Mutations in a nanobody designed against a ribonuclease inhibitor-like protein

The starting design is a nanobody (VHH) modelled against a helix and the adjoining loop and strand of a ribonuclease inhibitor-like protein from Percomorphaceae. All structures and effects described here are computed, and none has been confirmed by experiment. Numbering is sequential along each chain and follows no antibody scheme.

Target sequence: MEMKDLSVHQEIQEFLKSKNKSKKKLSEIHCSALAYTLQMSEEVLDQLDLDQYNTSREGKRRLIPAVRNCRKFRIPEPCGLSETHYEIVASALKSNPFHLTELDLRNNDIQYSSMEVLCSGLESPNCRLQTLRSEH

Starting design: QVQLVESGGGLVQPRGSLRLSCAASGFTFSIVRISWYRQAPGKEREMVSTINLKDGSTNYSDSVKGRFTISRDNAKNTVYLHMNSLKPEDTAVYYCNALTVFGTPWGQGTQVTVSS

Here is the predicted structure of the unmutated complex.
């Protein structure tokens, strides 16, 4: 079990170093492991664009918690986001340390209740977001 | 959508004062934060001052602290930058920016020139 856990961690580290992330298909479990790994390591990516990842829509949704571990986060195509996903984004907007400078949520349906959740994050004194792209 | 229009820039002598205005229109209740930035020739745009429209808290860059004051008039949907004790190094185009749930619009900018 521990050796298997280390192997998944090593695969994630090798994936993070790759130049073309669309080459290797990621399972939904690996997407969860990637998000967890970024959070635990406190690594900060320059950009996380979910379109560059070869995975299912659910895999992309499992990458959303990594929003706090990047400077630019983009969901350029619809991923079927729920209010729970917007709660994760809002939590990241309240986080300290704060890394995110650009958030691109265009082409995702945003219900009014999810807008209120997002707004609560934007109102945080920790929020240093410079660019927000959303469709309302 | 939110639109921002700056005004009040101009030519001023050293140690003089100016008041810049950032008039917001459109869906203005969505605005969480208004910030002033400036950009001098050949330099990167830098934050000058910010005001949180929900709790009224303010922040200033070290270069303007004590000389500039940001304030708001909610009835006019306008944020002001009161600039006192102006120096030649304050010469720049001043931009306002809004953080909203719909996006982060910028104004077109207003030129402030402090004569040497």
């Amino acid at each position: 079990m521990e050796m298997k856990d280390l192997s998944v961690h090593q695969e994630i580290q090798e994936f993070l170093k790759s130049k073309n992330k669309s080459k290797k298909k990621l399972s939904e479990i690996h997407c969860s492991a990637l998000a967890y790994t970024l959070q635990m390591s406190e690594e900060v990516l320059d950009q996380l664009d979910l379109d560059q990842y070869n995975t299912s829509r659910e895999g992309k949704r499992r990458l959303i918690p990594a929003v706090r571990n990047c400077r630019k986060f983009r969901i350029p195509e619809p991923c079927g986001l729920s209010e729970t996903h917007y709660e994760i984004v809002a939590s990241a907007l309240k986080s300290n340390p704060f890394h995110l400078t650009e958030l691109d949520l265009r082409n995702n349906d945003i219900q009014y209740s999810s807008m209120e959740v997002l707004c609560s994050g934007l109102e945080s004194p920790n929020c240093r977001l410079q660019t927000l792209r959303s469709e309302h | 959508q939110v639109q921002l229009v700056e005004s009040g820039g101009g030519l001023v002598q050293p140690r003089g004062s100016l008041r810049l205005s950032c008039a917001a229109s459109g869906f203005t209740f969505s605005i969480v934060r208004i910030s002033w930035y400036r950009q001098a020739p050949g330099k990167e745009r830098e934050m000058v001052s910010t005001i949180n429209l929900k709790d009224g808290s303010t922040n200033y860059s070290d270069s303007v602290k004590g000389r500039f004051t940001i304030s708001r008039d909610n009835a006019k949907n306008t944020v002001y930058l009161h600039m006192n004790s102006l120096k030649p190094e304050d010469t720049a185009v001043y931009y306002c920016n809004a953080l909203t749930v719909f996006g982060t619009p910028w104004g077109q900018g207003t030129q402030v020139t402090v004569s040497s």

The binder's Val32, Leu99, Val101 and Phe102 cover a hydrophobic patch formed by target Met115, Leu118 and Leu122. Binder Arg33 hydrogen-bonds to the backbone of the target loop, Asn52 to that of the helix end, and Thr104 to that around the strand. Each variant is made from, and compared with, the best design so far, called the working design. All mutations are in the binder.

Arg33→Gly in CDR1 with Leu99→Pro in CDR3 is predicted to be very harmful. Arg33 bonds to the backbone of target Cys127 and Leu129, and Leu99 rests against target Leu122. Glycine removes the bonding side chain and proline constrains the backbone. The variant has no reliable placement, and neither mutation can be singled out.

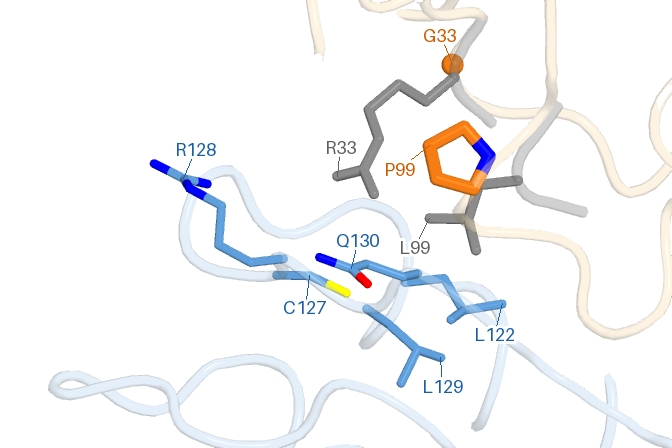
Arg33→Gly and Leu99→Pro, laid onto the earlier pose near target Leu122, Cys127 and Leu129, with old side chains gray, new ones orange and target residues blue. In every panel, a dashed line is a polar contact in that particular model; the text goes by what most predictions agree on, which may be fewer bonds.

With Val101→Ser and Gly103→Tyr, both in CDR3, predicted affinity falls sharply. Val101 contacts target Met115, Leu118 and Leu122, while Gly103 only grazes target Leu132. The new pose is uncertain, and lost hydrophobic contact, added bulk or both could be responsible.

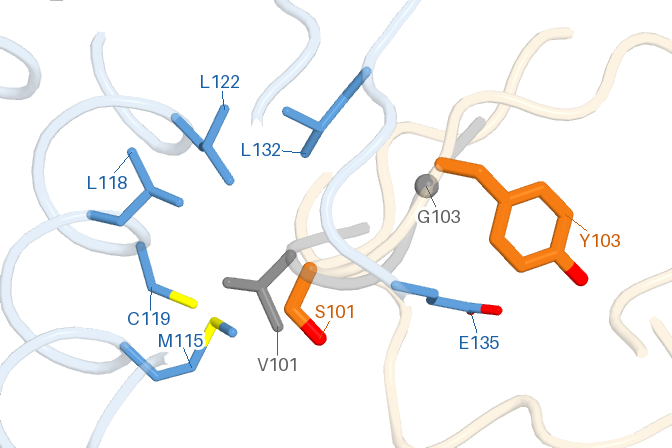
Val101→Ser and Gly103→Tyr near target Met115, Leu118, Leu122 and Leu132.

Arg33→Val alone makes the modelled interaction much weaker. A short, nonpolar side chain cannot replace arginine's bonds to the backbone of target Cys127 and Leu129. No dependable pose emerges, suggesting that these bonds help anchor the binder.

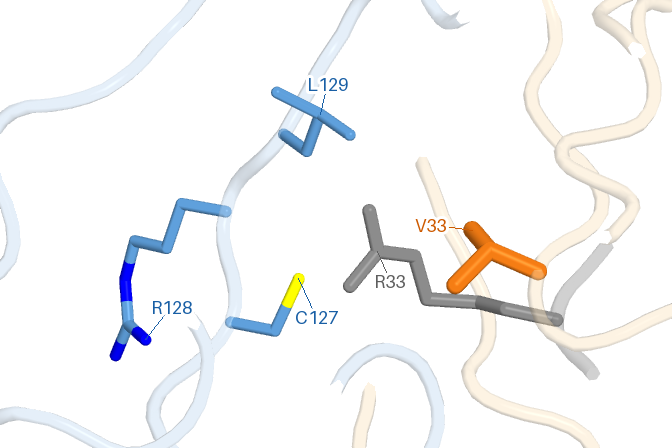
Arg33→Val beside target Cys127, Arg128 and Leu129.

Asn52→Arg, in CDR2, makes predicted binding stronger. Asparagine bonds to the backbone of target Glu123, whereas arginine bonds to that of Ser124 and Cys127 and lies against Pro125. Its length and multiple hydrogen-bond donors probably suit the loop's carbonyls, outweighing the lost contact between binder Lys54 and target Glu123. This variant becomes the working design.

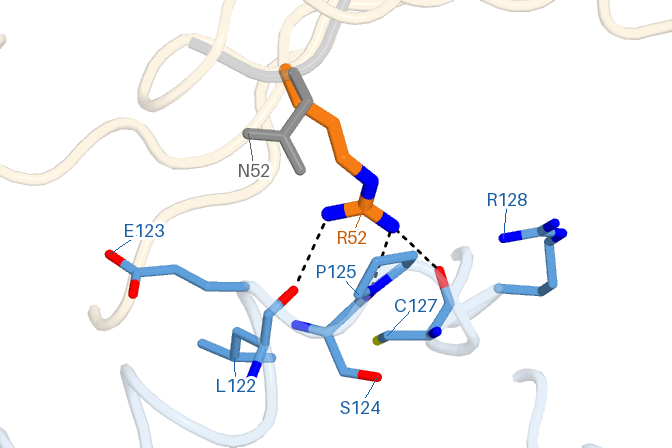
Asn52→Arg beside target Glu123, Ser124, Pro125 and Cys127.

Leu99→Asp underperforms badly in silico. It replaces a hydrophobic partner for target Leu122 with a charged group that is probably costly to bury, and the binder's position becomes uncertain.

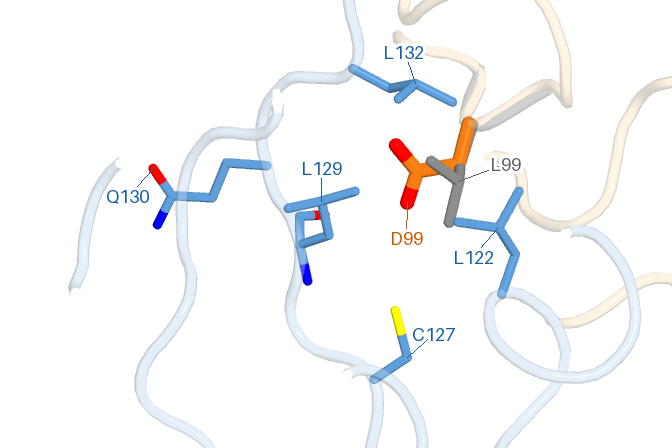
Leu99→Asp, laid onto the earlier pose near target Leu122, Leu129 and Leu132.

For Arg52→Phe, predicted affinity falls steeply. The ring cannot reproduce arginine's bonds to target Ser124 and Cys127 and finds no stable contact of its own. The backbone of binder Phe102 also loses the bond it makes to target Ser134 in the working design. Size alone does not seem to explain arginine's benefit.

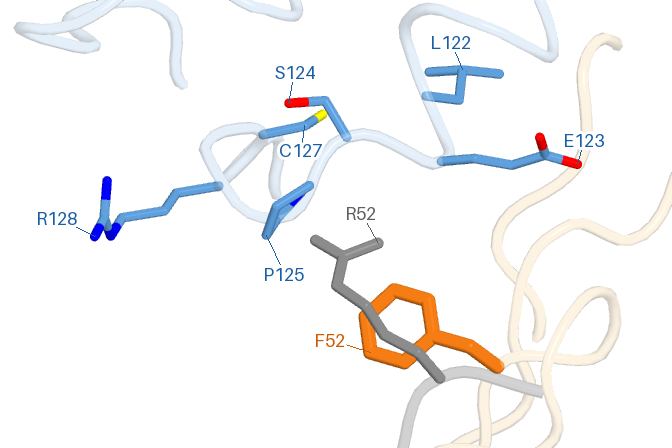
Arg52→Phe beside target Ser124, Pro125 and Cys127.

Leu99→Ser is predicted to be strongly harmful. Serine offers little nonpolar surface to target Leu122, and the model cannot place the binder with assurance. Since serine is neutral, aspartate's charge is unlikely to be the whole problem here, and the position appears to need leucine's hydrophobic bulk.

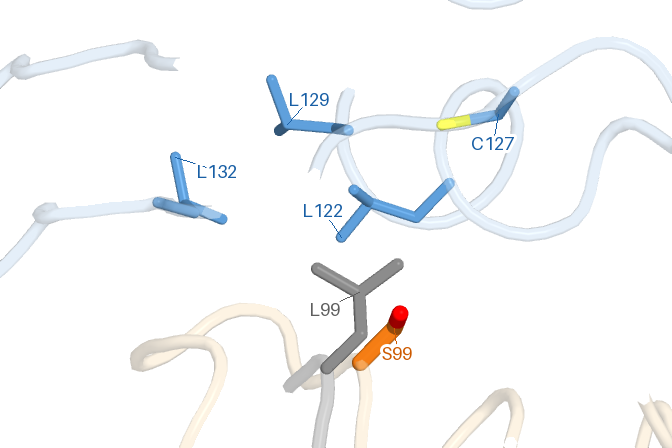
Leu99→Ser near target Leu122, Leu129 and Leu132.

Combining Arg52→Glu with Thr100→Pro in CDR3 makes predicted binding far weaker. Glutamate cannot donate arginine's hydrogen bonds to the target loop. Thr100 only brushes target Leu122 and Leu132, but proline could reshape CDR3. The pose is unresolved, as is each mutation's share of the loss.

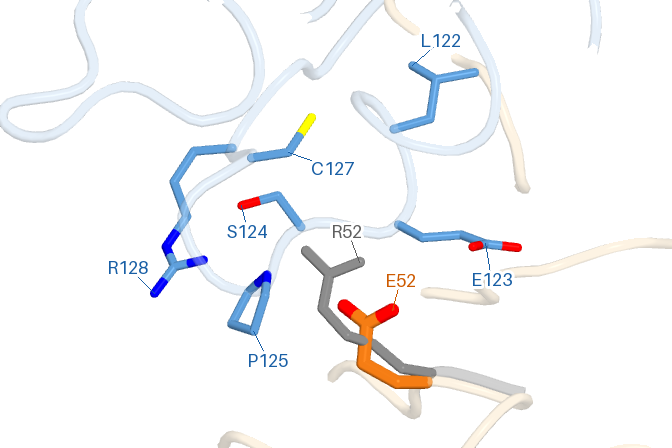
Arg52→Glu, laid onto the earlier pose beside target Ser124, Pro125 and Cys127.

Under Arg33→Met and Gly103→Tyr, the modelled interaction weakens greatly. Methionine is long but lacks arginine's donors for target Cys127 and Leu129. Tyrosine adds a large ring where glycine lightly meets target Leu132 and Ser134. Either change could explain the absence of a reliable pose.

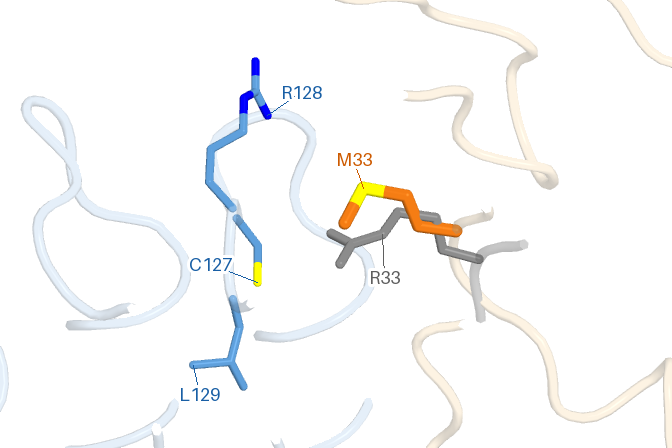
Arg33→Met beside target Cys127, Arg128 and Leu129.

The CDR3 pair Thr100→Phe and Phe102→Leu underperforms by a wide margin in silico. It adds a ring at a position of little contact and removes one that rests on target Met115 and His136. Both new residues are hydrophobic, so shape may matter, but the uncertain pose leaves the cause open.

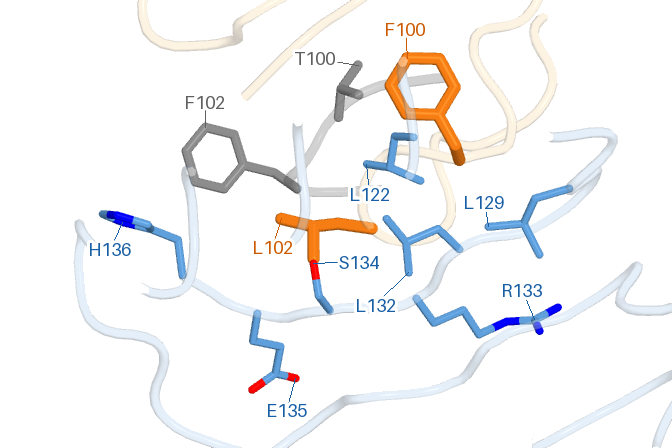
Thr100→Phe and Phe102→Leu, laid onto the earlier pose near target Leu122, Leu132, Ser134 and His136.

With Val32→Tyr in CDR1 and Arg52→Gln, predicted affinity drops substantially. Tyrosine keeps valine's contacts with target Leu122 and Glu123 and adds Cys119, while binder Thr104 gains a bond to the backbone of target Gln130. Glutamine, however, only skims target Glu123, Ser124 and Pro125, and binder Phe102 loses its bond to target Ser134. Losing arginine's loop bonds is a plausible cause, although tyrosine's effect is not isolated.

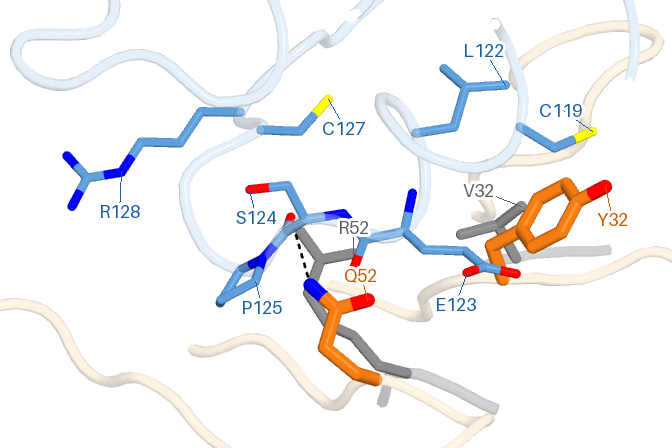
Val32→Tyr and Arg52→Gln beside target Cys119, Leu122, Glu123, Ser124 and Pro125.

Arg33→Lys together with Gly103→Tyr is predicted to be very harmful. Lysine retains the positive charge but lacks the broad guanidinium group that bridges target Cys127 and Leu129. No pose is well supported, and the accompanying tyrosine near target Leu132 prevents a verdict on lysine itself.

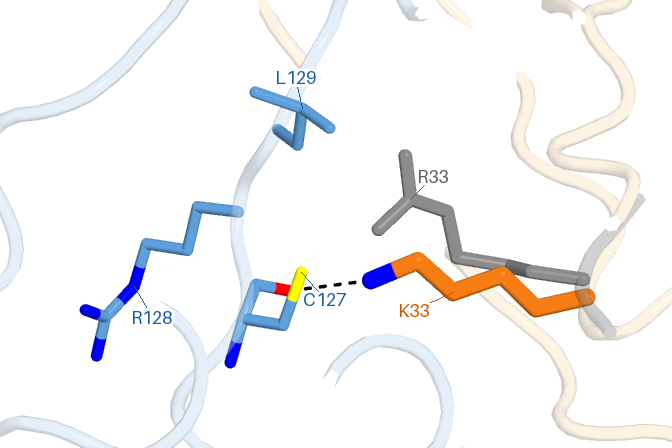
Arg33→Lys beside target Cys127, Arg128 and Leu129.

Phe102→Tyr is predicted to be harmless, with essentially no change. Tyrosine keeps the contact with target Met115 and the bond from its own backbone to target Ser134, but loses contact with His136. Either aromatic ring seems adequate, and the working design retains phenylalanine.

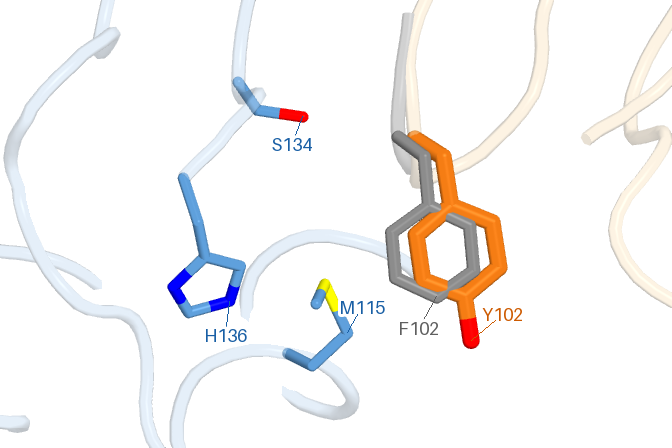
Phe102→Tyr beside target Met115, Ser134 and His136.

When Phe102→Arg is paired with Thr104→Val in CDR3, the modelled interaction gets much weaker. Arginine replaces the ring on target Met115 with a charged chain. Valine resembles threonine in shape but lacks the hydroxyl that bonds to the backbone of target Leu132. The binder has no settled placement, and either mutation may contribute.

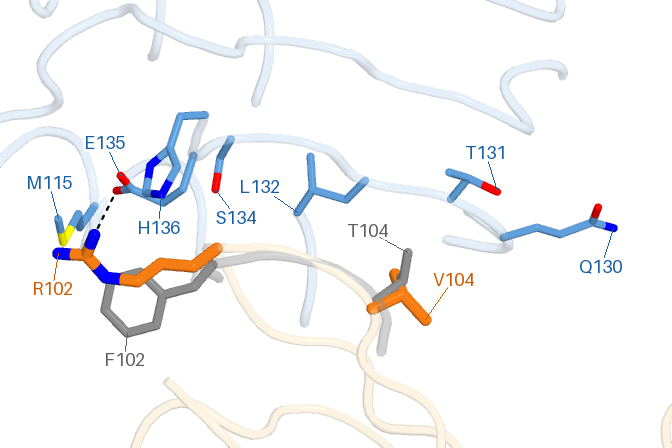
Phe102→Arg and Thr104→Val near target Met115, Thr131, Leu132 and Ser134.

With Val32→His and Asn97→Gln, the latter in CDR3, predicted affinity rises. Histidine preserves valine's contacts with target Leu122 and Glu123, adds Cys119 and hydrogen-bonds to Glu123. Asn97 scarcely reaches target Gln130, whereas the longer glutamine bonds to its backbone. Both changes plausibly help, but their effects are not separated. Both are carried forward.

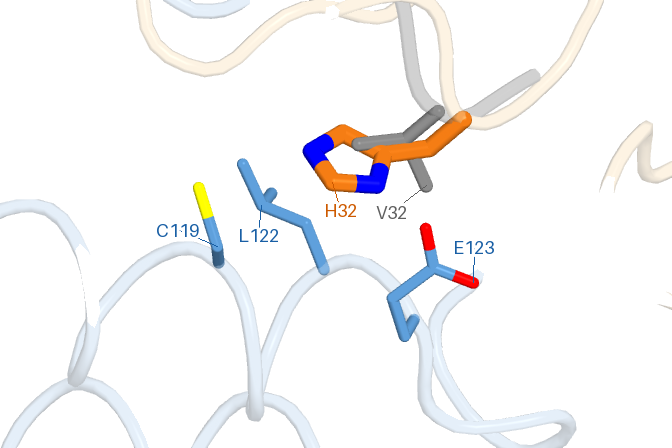
Val32→His beside target Cys119, Leu122 and Glu123.

The best design overall carries Val32→His, Asn52→Arg and Asn97→Gln. It far outperforms the starting design in silico, although its modelled interface is only moderately confident. In this model, binder Arg52 bonds to the backbone of target Leu122 and Ser124 and still lies against Pro125.

Final design: QVQLVESGGGLVQPRGSLRLSCAASGFTFSIHRISWYRQAPGKEREMVSTIRLKDGSTNYSDSVKGRFTISRDNAKNTVYLHMNSLKPEDTAVYYCQALTVFGTPWGQGTQVTVSS

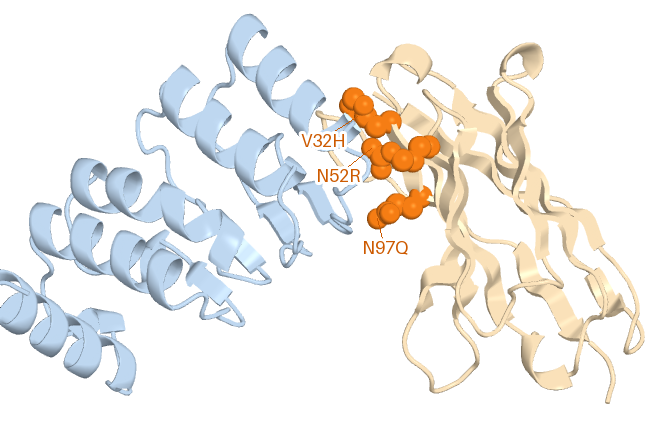
The final complex, with the target pale blue, the binder pale orange and side chains that differ from the start as orange spheres.

The predictions favor a binder that covers the target's hydrophobic helix face and hydrogen-bonds to the backbone beside it. For the helix, they favor binder Leu99 against target Leu122, Val101 across the patch, and phenylalanine or tyrosine at 102 against target Met115. For the backbone, the clearest preference is for arginine at binder positions 33 and 52. The favored design also has His32 bonding to target Glu123 and Gln97 reaching target Gln130, supported only as a pair, and retains Thr104 along the target strand.

The predictions argue against small polar or acidic residues at binder position 99 and against replacing either arginine with a nonpolar side chain. Serine at 101, proline at 99 or 100, phenylalanine at 100, leucine or arginine at 102, tyrosine at 103 and valine at 104 also warrant caution, though each appears only alongside another mutation.